# A nanobody against a bacterial PD(D/E)XK endonuclease domain

A glutamate projects from a helix near the target's N-terminus, and the backbone of the nanobody's CDR2 loop gathers around it with hydrogen bonds. The target is a bacterial PD(D/E)XK endonuclease domain-containing protein. Every structure and every verdict on binding here comes from computation, and none has been measured.

Target sequence: MANPISENMVKGTIGELLVQTRLLQYGVQAAAPIKDSGNDLIALKGYAVKTIQVKTCTNQFHTPLDLPEKYHLVALVKLHEHDTELLLDQTKVYLVAKNQLVGLRVNCETDMAPFVISQKLVDGLFVEP

Starting nanobody: QVQLQESGGGLVQAGGSLRLSCAASGRTSIINKMGWYRQAPGKEREFVATIGRLGFTKYADSVKGRFTISRDNAKNTVYLQMNSLKPEDTAVYYCAAIITQWFTRHGPEDEIYYWGQGTQVTVSS

Predicted starting complex, target first:
């Protein structure tokens, strides 16, 4: 018998999968690390490698504060609910580098507008060494 | 802000049943879960049951099979059906509305709780 998974863990994991899906669309392969050391995804584009924190919200966005010492990127996911269903096609993904987040105050989703995931944003973040 | 109004408490003999109700008002769209906690005299407040927006339920081991949580989305109301009551169930029952700021694959971060005023449940032997 499989262990039960909480609704909170379901929403968080769905957010992570949606980030992986968008990254893949833009040519980035991402997977969970074998051992959890504070980052949710290790992402590759060619020789570029980035570690990513994923945080998912169904409400208003706030500056994420519970981040590990070492990470490259944070993905913030807006997940939409209607009744008992998730409206997955309305999901928004924002991708922001650690150095950009440090200087950013997030009070609502529109504060993240410059960081909406796109091919251009991904190419700028995943520059080969 | 969220406001919570409990009702349905009272005195009942062991083996009996009660149904608690909790209506939410205000900014109810931000609520991720609603549920029930209880506090017996001289004890810490303890978890009883929750129900999330997707319908997932969770119960304390001590109430599984006897208590059922449900909700009415149209009324922003949750219910706790308490059957086969025991004297050990005597407590003030508090409704909780829980707002989760961030979800992660490991669970929630930065949960905010709103509490009702409580309703007394007394189970006589």
């Amino acid at each position: 018998m499989a262990n039960p998974i909480s609704e909170n863990m379901v929403k968080g994991t769905i957010g992570e999968l949606l980030v992986q899906t968008r990254l893949l669309q833009y040519g980035v392969q991402a997977a969970a690390p074998i051992k959890d050391s504070g980052n949710d995804l290790i992402a590759l584009k060619g020789y570029a490698v980035k570690t990513i924190q994923v945080k998912t919200c169904t409400n208003q966005f706030h500056t994420p504060l519970d981040l590990p010492e070492k990470y490259h990127l944070v993905a913030l996911v807006k997940l939409h609910e209607h009744d008992t269903e998730l409206l997955l096609d309305q999901t928004k993904v924002y991708l922001v580098a650690k150095n950009q987040l440090v200087g950013l105050r997030v009070n609502c989703e529109t504060d993240m507008a410059p960081f909406v995931i796109s091919q251009k944003l991904v190419d700028g973040l995943f520059v080969e060494p | 802000q969220v406001q919570l109004q409990e009702s349905g408490g009272g005195l009942v003999q062991a083996g009996g049943s009660l149904r608690l109700s909790c209506a939410a008002s205000g900014r109810t769209s931000i609520i991720n879960k609603m549920g029930w906690y209880r506090q017996a005299p001289g004890k810490e407040r303890e978890f009883v049951a929750t129900i999330g927006r997707l319908g997932f339920t969770k119960y304390a081991d001590s109430v599984k099979g006897r208590f059922t949580i449900s909700r009415d989305n149209a009324k922003n109301t949750v219910y706790l059906q308490m059957n086969s009551l025991k004297p050990e169930d005597t407590a003030v029952y508090y409704c909780a509305a829980i707002i989760t700021q961030w979800f992660t694959r490991h669970g929630p971060e930065d949960e905010i709780y709103y509490w009702g005023q409580g309703t007394q449940v007394t189970v006589s032997s």

Residues are numbered sequentially along each chain, not by an antibody scheme, and the glutamate is target E7. Elsewhere, CDR1 meets the target loop bearing T58 and N59, while CDR3 reaches from the helix to the target strand around T56. Each variant is made from the best design so far, the incumbent, and compared with it.

## The strand, its loop and the helix face

The first variant combines I30Q in CDR1 with T100R and E109K in CDR3. In the incumbent, the backbone of I30 hydrogen-bonds to target N59, T100 grazes target N8 and N59, and E109 forms a salt bridge with target K55 while lying near target D66.

Predicted binding is sharply reduced, and the changes are dropped. The variant cannot be placed reliably on the target, so its contacts are unknown. Turning a salt bridge into a meeting of two lysines is a plausible cause, but either of the other changes could share the blame.

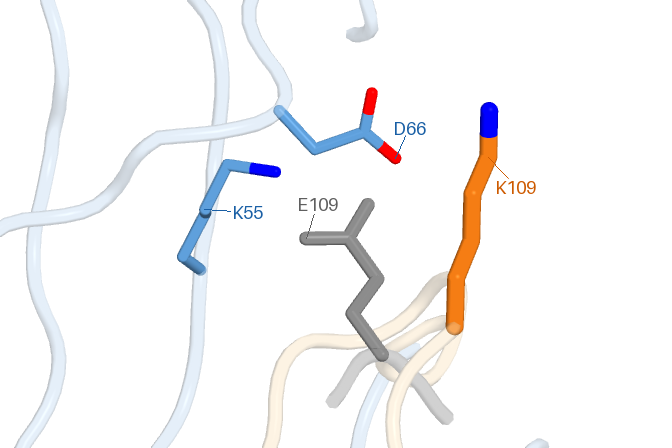
E109K beside target K55 and D66, with the variant laid onto the incumbent's pose, the old side chain in gray, the new one in orange and target residues in blue. Throughout, dashed lines are the polar contacts of just the one model drawn; the text counts only contacts that most of the models share.

F56S changes a CDR2 phenylalanine that rests against target E7 and V10 and bonds to E7 through its backbone. The change is predicted to weaken binding, so phenylalanine stays. Serine still touches and hydrogen-bonds to E7 but no longer covers V10. Binder R53 also shifts toward the like-charged target K11, and binder N32 loses its bonds to target T58 and N59. The ring probably provides nonpolar cover for the helix that a small polar group cannot.

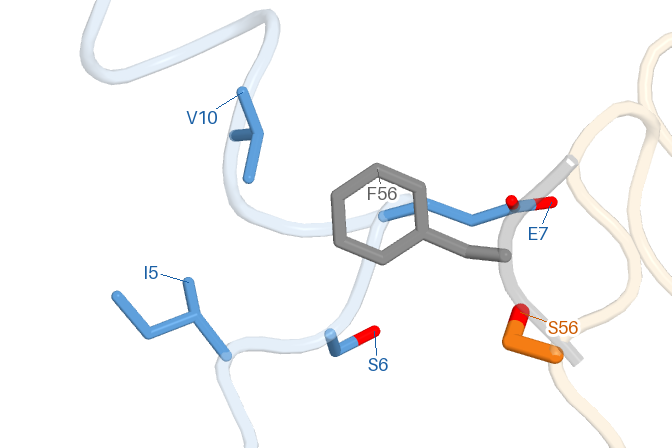
F56S with target I5, S6, E7 and V10.

## The acidic patch and the CDR1 edge

G55K, R105H and H106Y come together in one variant. Binder G55, in CDR2, only brushes target E7. In CDR3, R105 lies against target E16 in a salt bridge, and H106 hydrogen-bonds to target D36.

Predicted binding is essentially unchanged, and the incumbent remains. The new lysine leans on target T84, H105 hydrogen-bonds to target E16 and D40, and Y106 gives up D36 for a glancing contact with target M9. New contacts may offset lost ones, although the three effects cannot be separated.

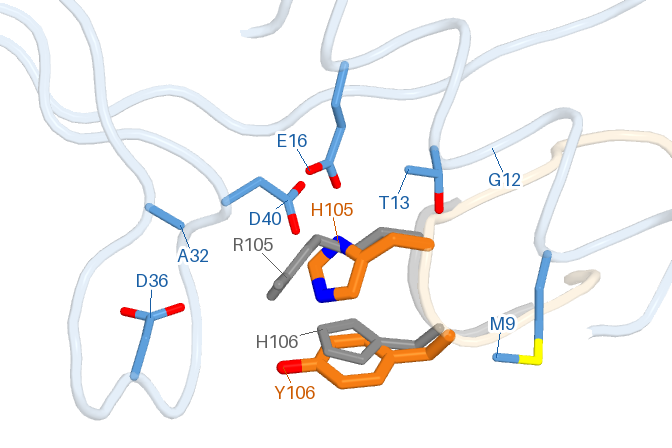
R105H and H106Y among target residues including M9, E16, D36 and D40.

N32D places a charge in CDR1, where the asparagine hydrogen-bonds to target T58 and N59. It is predicted to be harmless but no help, and is not kept. The aspartate forms a salt bridge with target K11 while approaching target E7 and E81, so attraction and repulsion may roughly cancel.

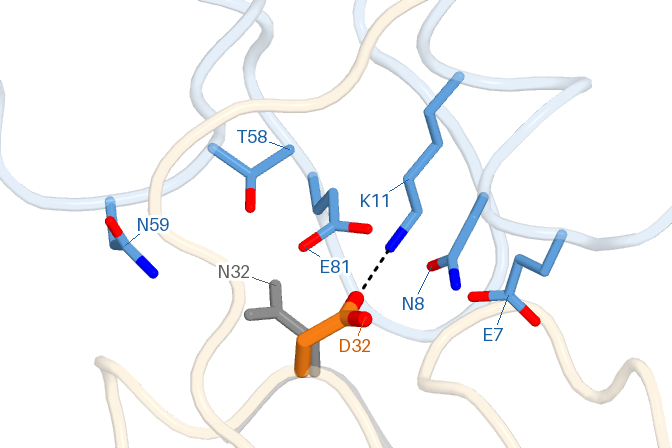
N32D with target E7, K11, T58, N59 and E81.

R105K exchanges the arginine paired with target E16 for another long, positive side chain. The variant performs about as well as the incumbent in silico and does not replace it. Lysine preserves the salt bridge and hydrogen-bonds to the backbone of target D40. Together with the earlier histidine, this suggests that the acidic patch accepts several kinds of hydrogen-bond donor.

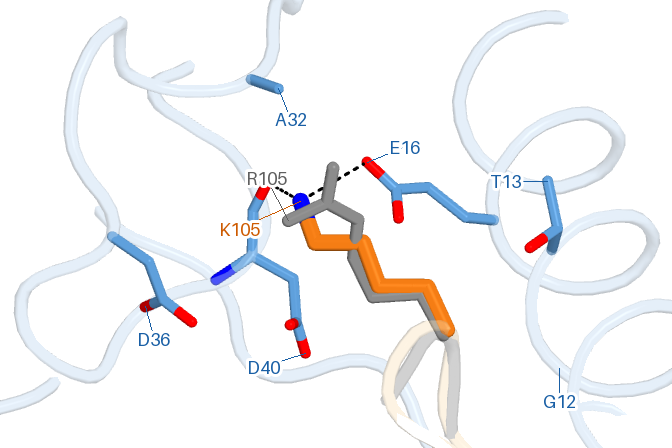
R105K near target E16, D36 and D40.

I30V shortens the CDR1 residue whose backbone bonds to target N59. Predicted binding holds steady, and isoleucine is retained. Valine keeps the bond and settles against N59. A backbone interaction asks little of the side chain, which probably explains the tolerance.

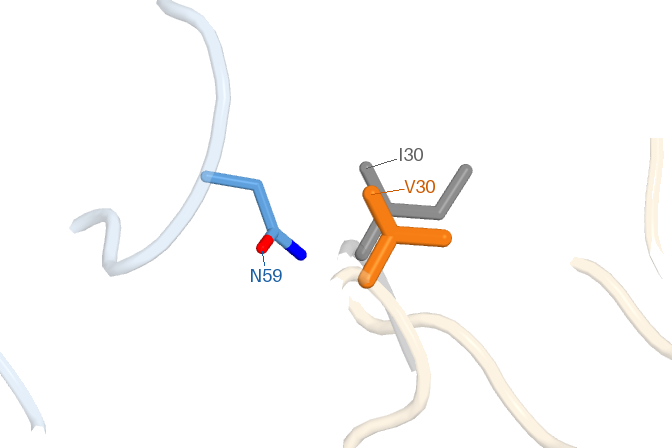
I30V next to target N59.

## The nonpolar contacts of CDR2 and CDR3

L54S alters a CDR2 leucine that nestles among target E7, K11, T84 and L86, with its backbone bonded to E7. The change is predicted to be very harmful and is discarded. No dependable model of the complex emerges. The likely loss is hydrophobic packing, since leucine can fill the space between target L86 and the carbon stems of the charged residues, whereas serine is too short and polar.

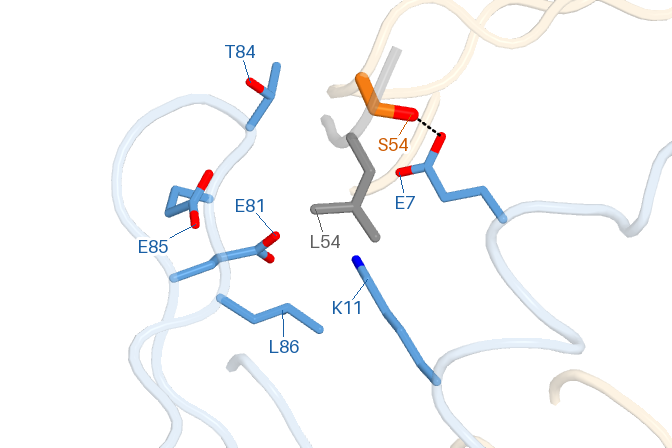
L54S with target E7, K11, T84 and L86.

W102S replaces a CDR3 tryptophan that spreads over target K55, T56, C57, F61, H62, P64 and L76. Predicted binding is about the same, and the incumbent keeps its tryptophan. Serine makes only faint contact with target T56. Meanwhile, binder L54 gains contact with target E85, and binder N32 switches from target T58 and N59 to N8 and K11. These shifts do not readily explain why losing so much packing costs so little. A residue's footprint in a model can be a poor guide to its importance.

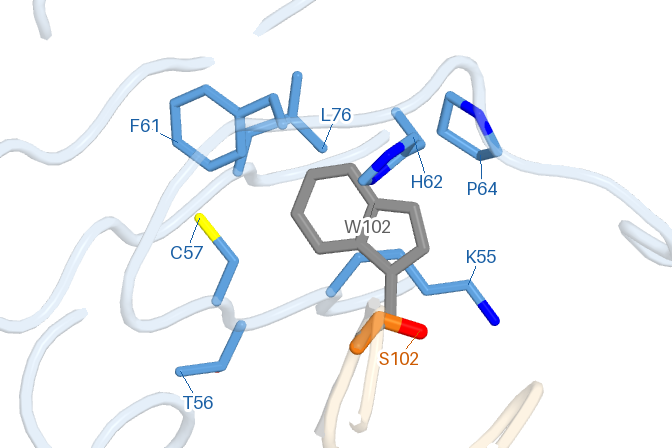
W102S against target K55, T56, C57, F61, H62, P64 and L76.

## The start of the target helix

K58E reverses the charge of a CDR2 lysine that has no consistent contact with the target. This variant outperforms the incumbent in silico and takes its place. The glutamate just reaches target S6, and binder N32 again turns toward target N8 and K11. That same turn occurs in variants with no predicted gain, so the contacts leave the improvement unexplained. A longer-range effect of charge, or an effect on the loop's shape, is possible.

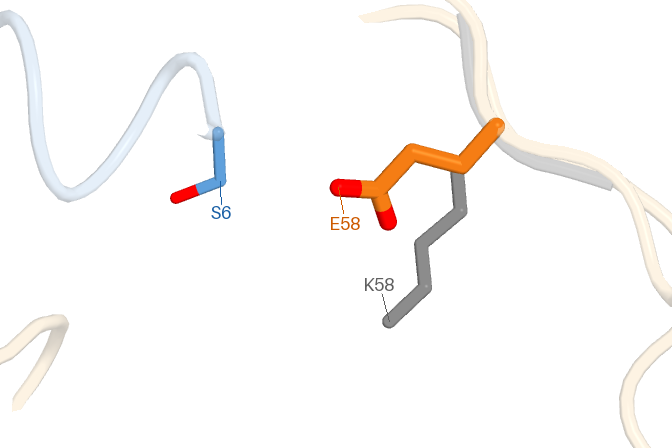
K58E beside target S6.

With E58 in place in the binder, P108A changes a CDR3 proline that sits against target N8. The change is predicted to strengthen binding and is carried forward. Alanine touches N8 too, and the only other difference in contacts is that binder R105 leaves target T13. Proline restricts the backbone, so removing it may let CDR3 settle more comfortably, though the contacts do not show this.

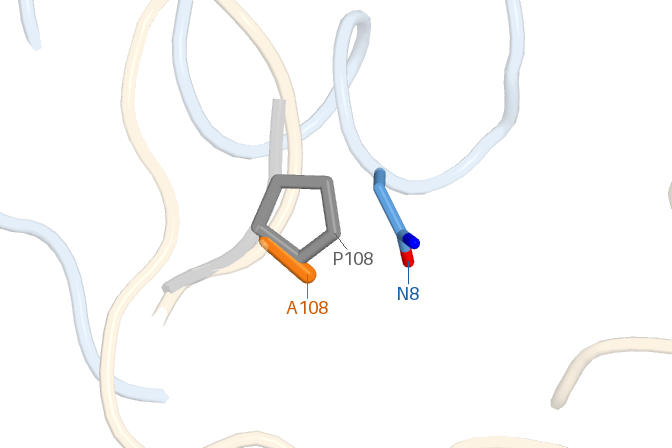
P108A beside target N8.

E58D shortens the binder glutamate that skims target S6. There is no appreciable change in predicted binding, and glutamate stays. Aspartate has no lasting contact with the target, which suggests that the earlier gain comes from losing lysine or adding negative charge, and owes little to S6.

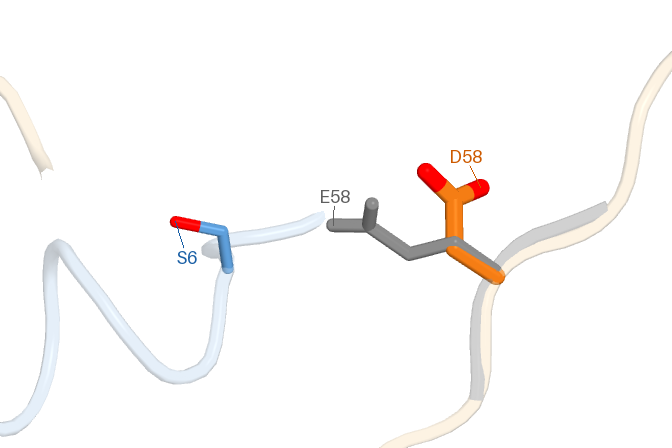
E58D with target S6.

## From the strand back to the helix

I30T, R53N and F103Y change one residue in each CDR. The backbone of I30 bonds to target N59. R53 forms a salt bridge with target E81 and bonds through its backbone to target E7. F103 lies among target N8, K11, T56 and T58, pairing backbone to backbone with T56.

Predicted binding is improved, and all three changes enter the incumbent. The backbone bonds survive, N53 replaces the salt bridge with a hydrogen bond to E81, and Y103 loses contact with T58 but hydrogen-bonds to K11. Binder N32 returns to target T58 and N59. A tyrosine hydroxyl may suit the nearby lysine, as may removing a positive charge at binder position 53, but no single change can be credited.

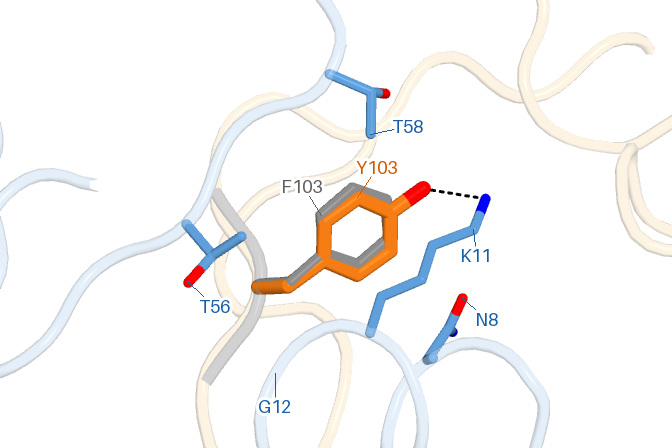
F103Y among target N8, K11, G12, T56 and T58.

E109D trims the CDR3 glutamate that rests on target K55 in a salt bridge, close to target D66. The change is predicted to be neutral and is not adopted. Aspartate keeps both the bridge and the like-charged neighbor. Around it, binder T104 gains contact with target K55, and binder E111 bonds to target N8 as A108 lets go. Charge seems to matter more here than length.

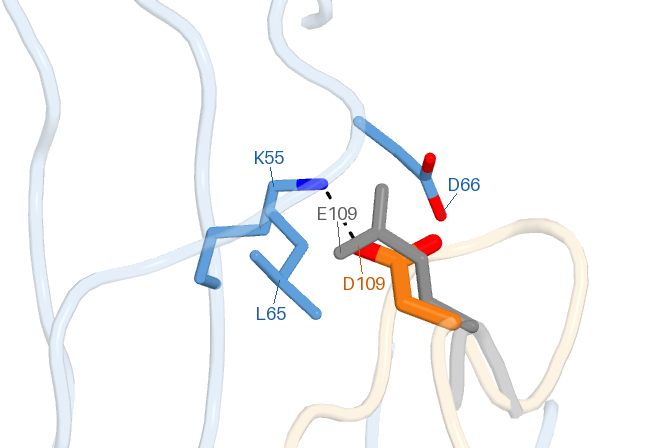
E109D with target K55, L65 and D66.

Q101H changes a CDR3 glutamine that both touches and hydrogen-bonds to target H62. In silico the variant comes out level with the incumbent, which stands. Histidine stays against H62 without the hydrogen bond, so that bond probably adds little, or the ring's contact makes up for it.

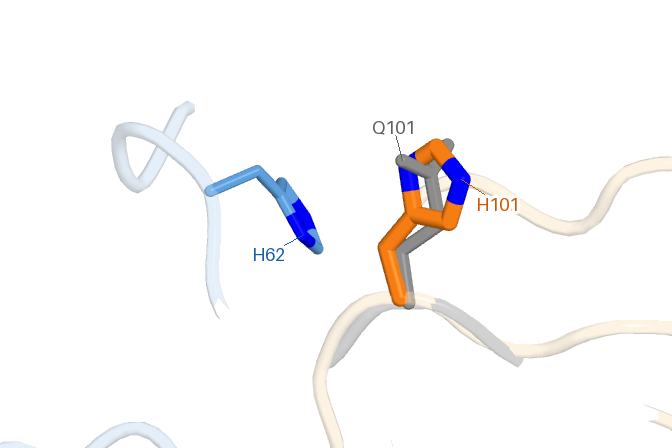
Q101H next to target H62.

G52N adds a side chain to a CDR2 glycine that lies just within reach of target E7. The variant underperforms by a wide margin in silico, and glycine is kept. Asparagine presses on E7, while binder N53 and L54 lose their backbone bonds to it and L54 moves toward target E81. Glycine probably leaves the room, or permits the backbone shape, that the loop needs to cradle the glutamate.

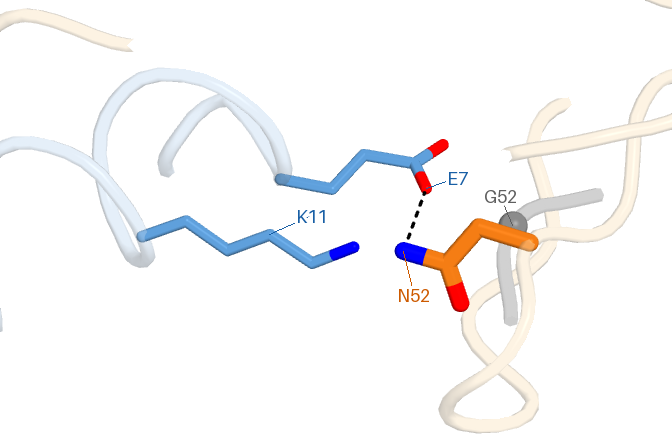
G52N with target E7 and K11.

## The whole interface

The best design carries I30T, R53N, K58E, F103Y and P108A, and its predicted binding is much stronger than that of the starting nanobody.

Final nanobody: QVQLQESGGGLVQAGGSLRLSCAASGRTSTINKMGWYRQAPGKEREFVATIGNLGFTEYADSVKGRFTISRDNAKNTVYLQMNSLKPEDTAVYYCAAIITQWYTRHGAEDEIYYWGQGTQVTVSS

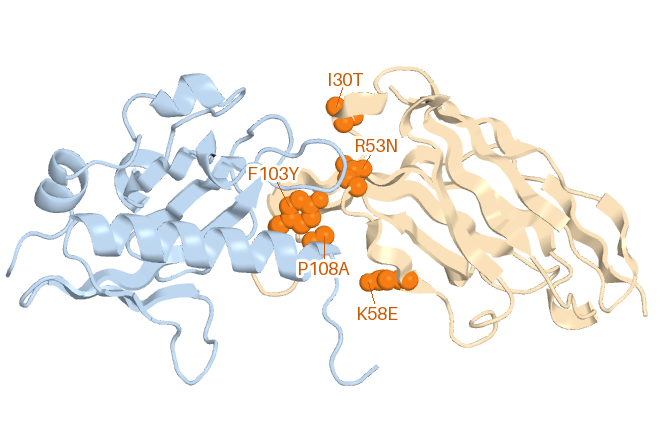
The final complex, with the target in pale blue, the binder in pale orange and the side chains that differ from the start as orange spheres.

The predictions favor, above all, a CDR2 that holds target E7 with its backbone. On the binder, that means glycine at 52, a hydrophobic leucine at 54 reaching toward target L86, and a phenylalanine at 56 covering target V10. They also favor an acidic residue over lysine at binder position 58, alanine over proline at 108, and T30, N53 and Y103 as a set, with the tyrosine spanning target K11 and T56.

Other parts of CDR3 look more forgiving. Arginine or lysine at 105 serves target E16, either acid at 109 serves target K55, and histidine at 101 and even serine at 102 are tolerated. The changes predicted to be worth avoiding are asparagine in place of the glycine beside target E7, serine at binder position 54 or 56, and the combination of I30Q, T100R and E109K, which puts a positive charge where target K55 had an acidic partner.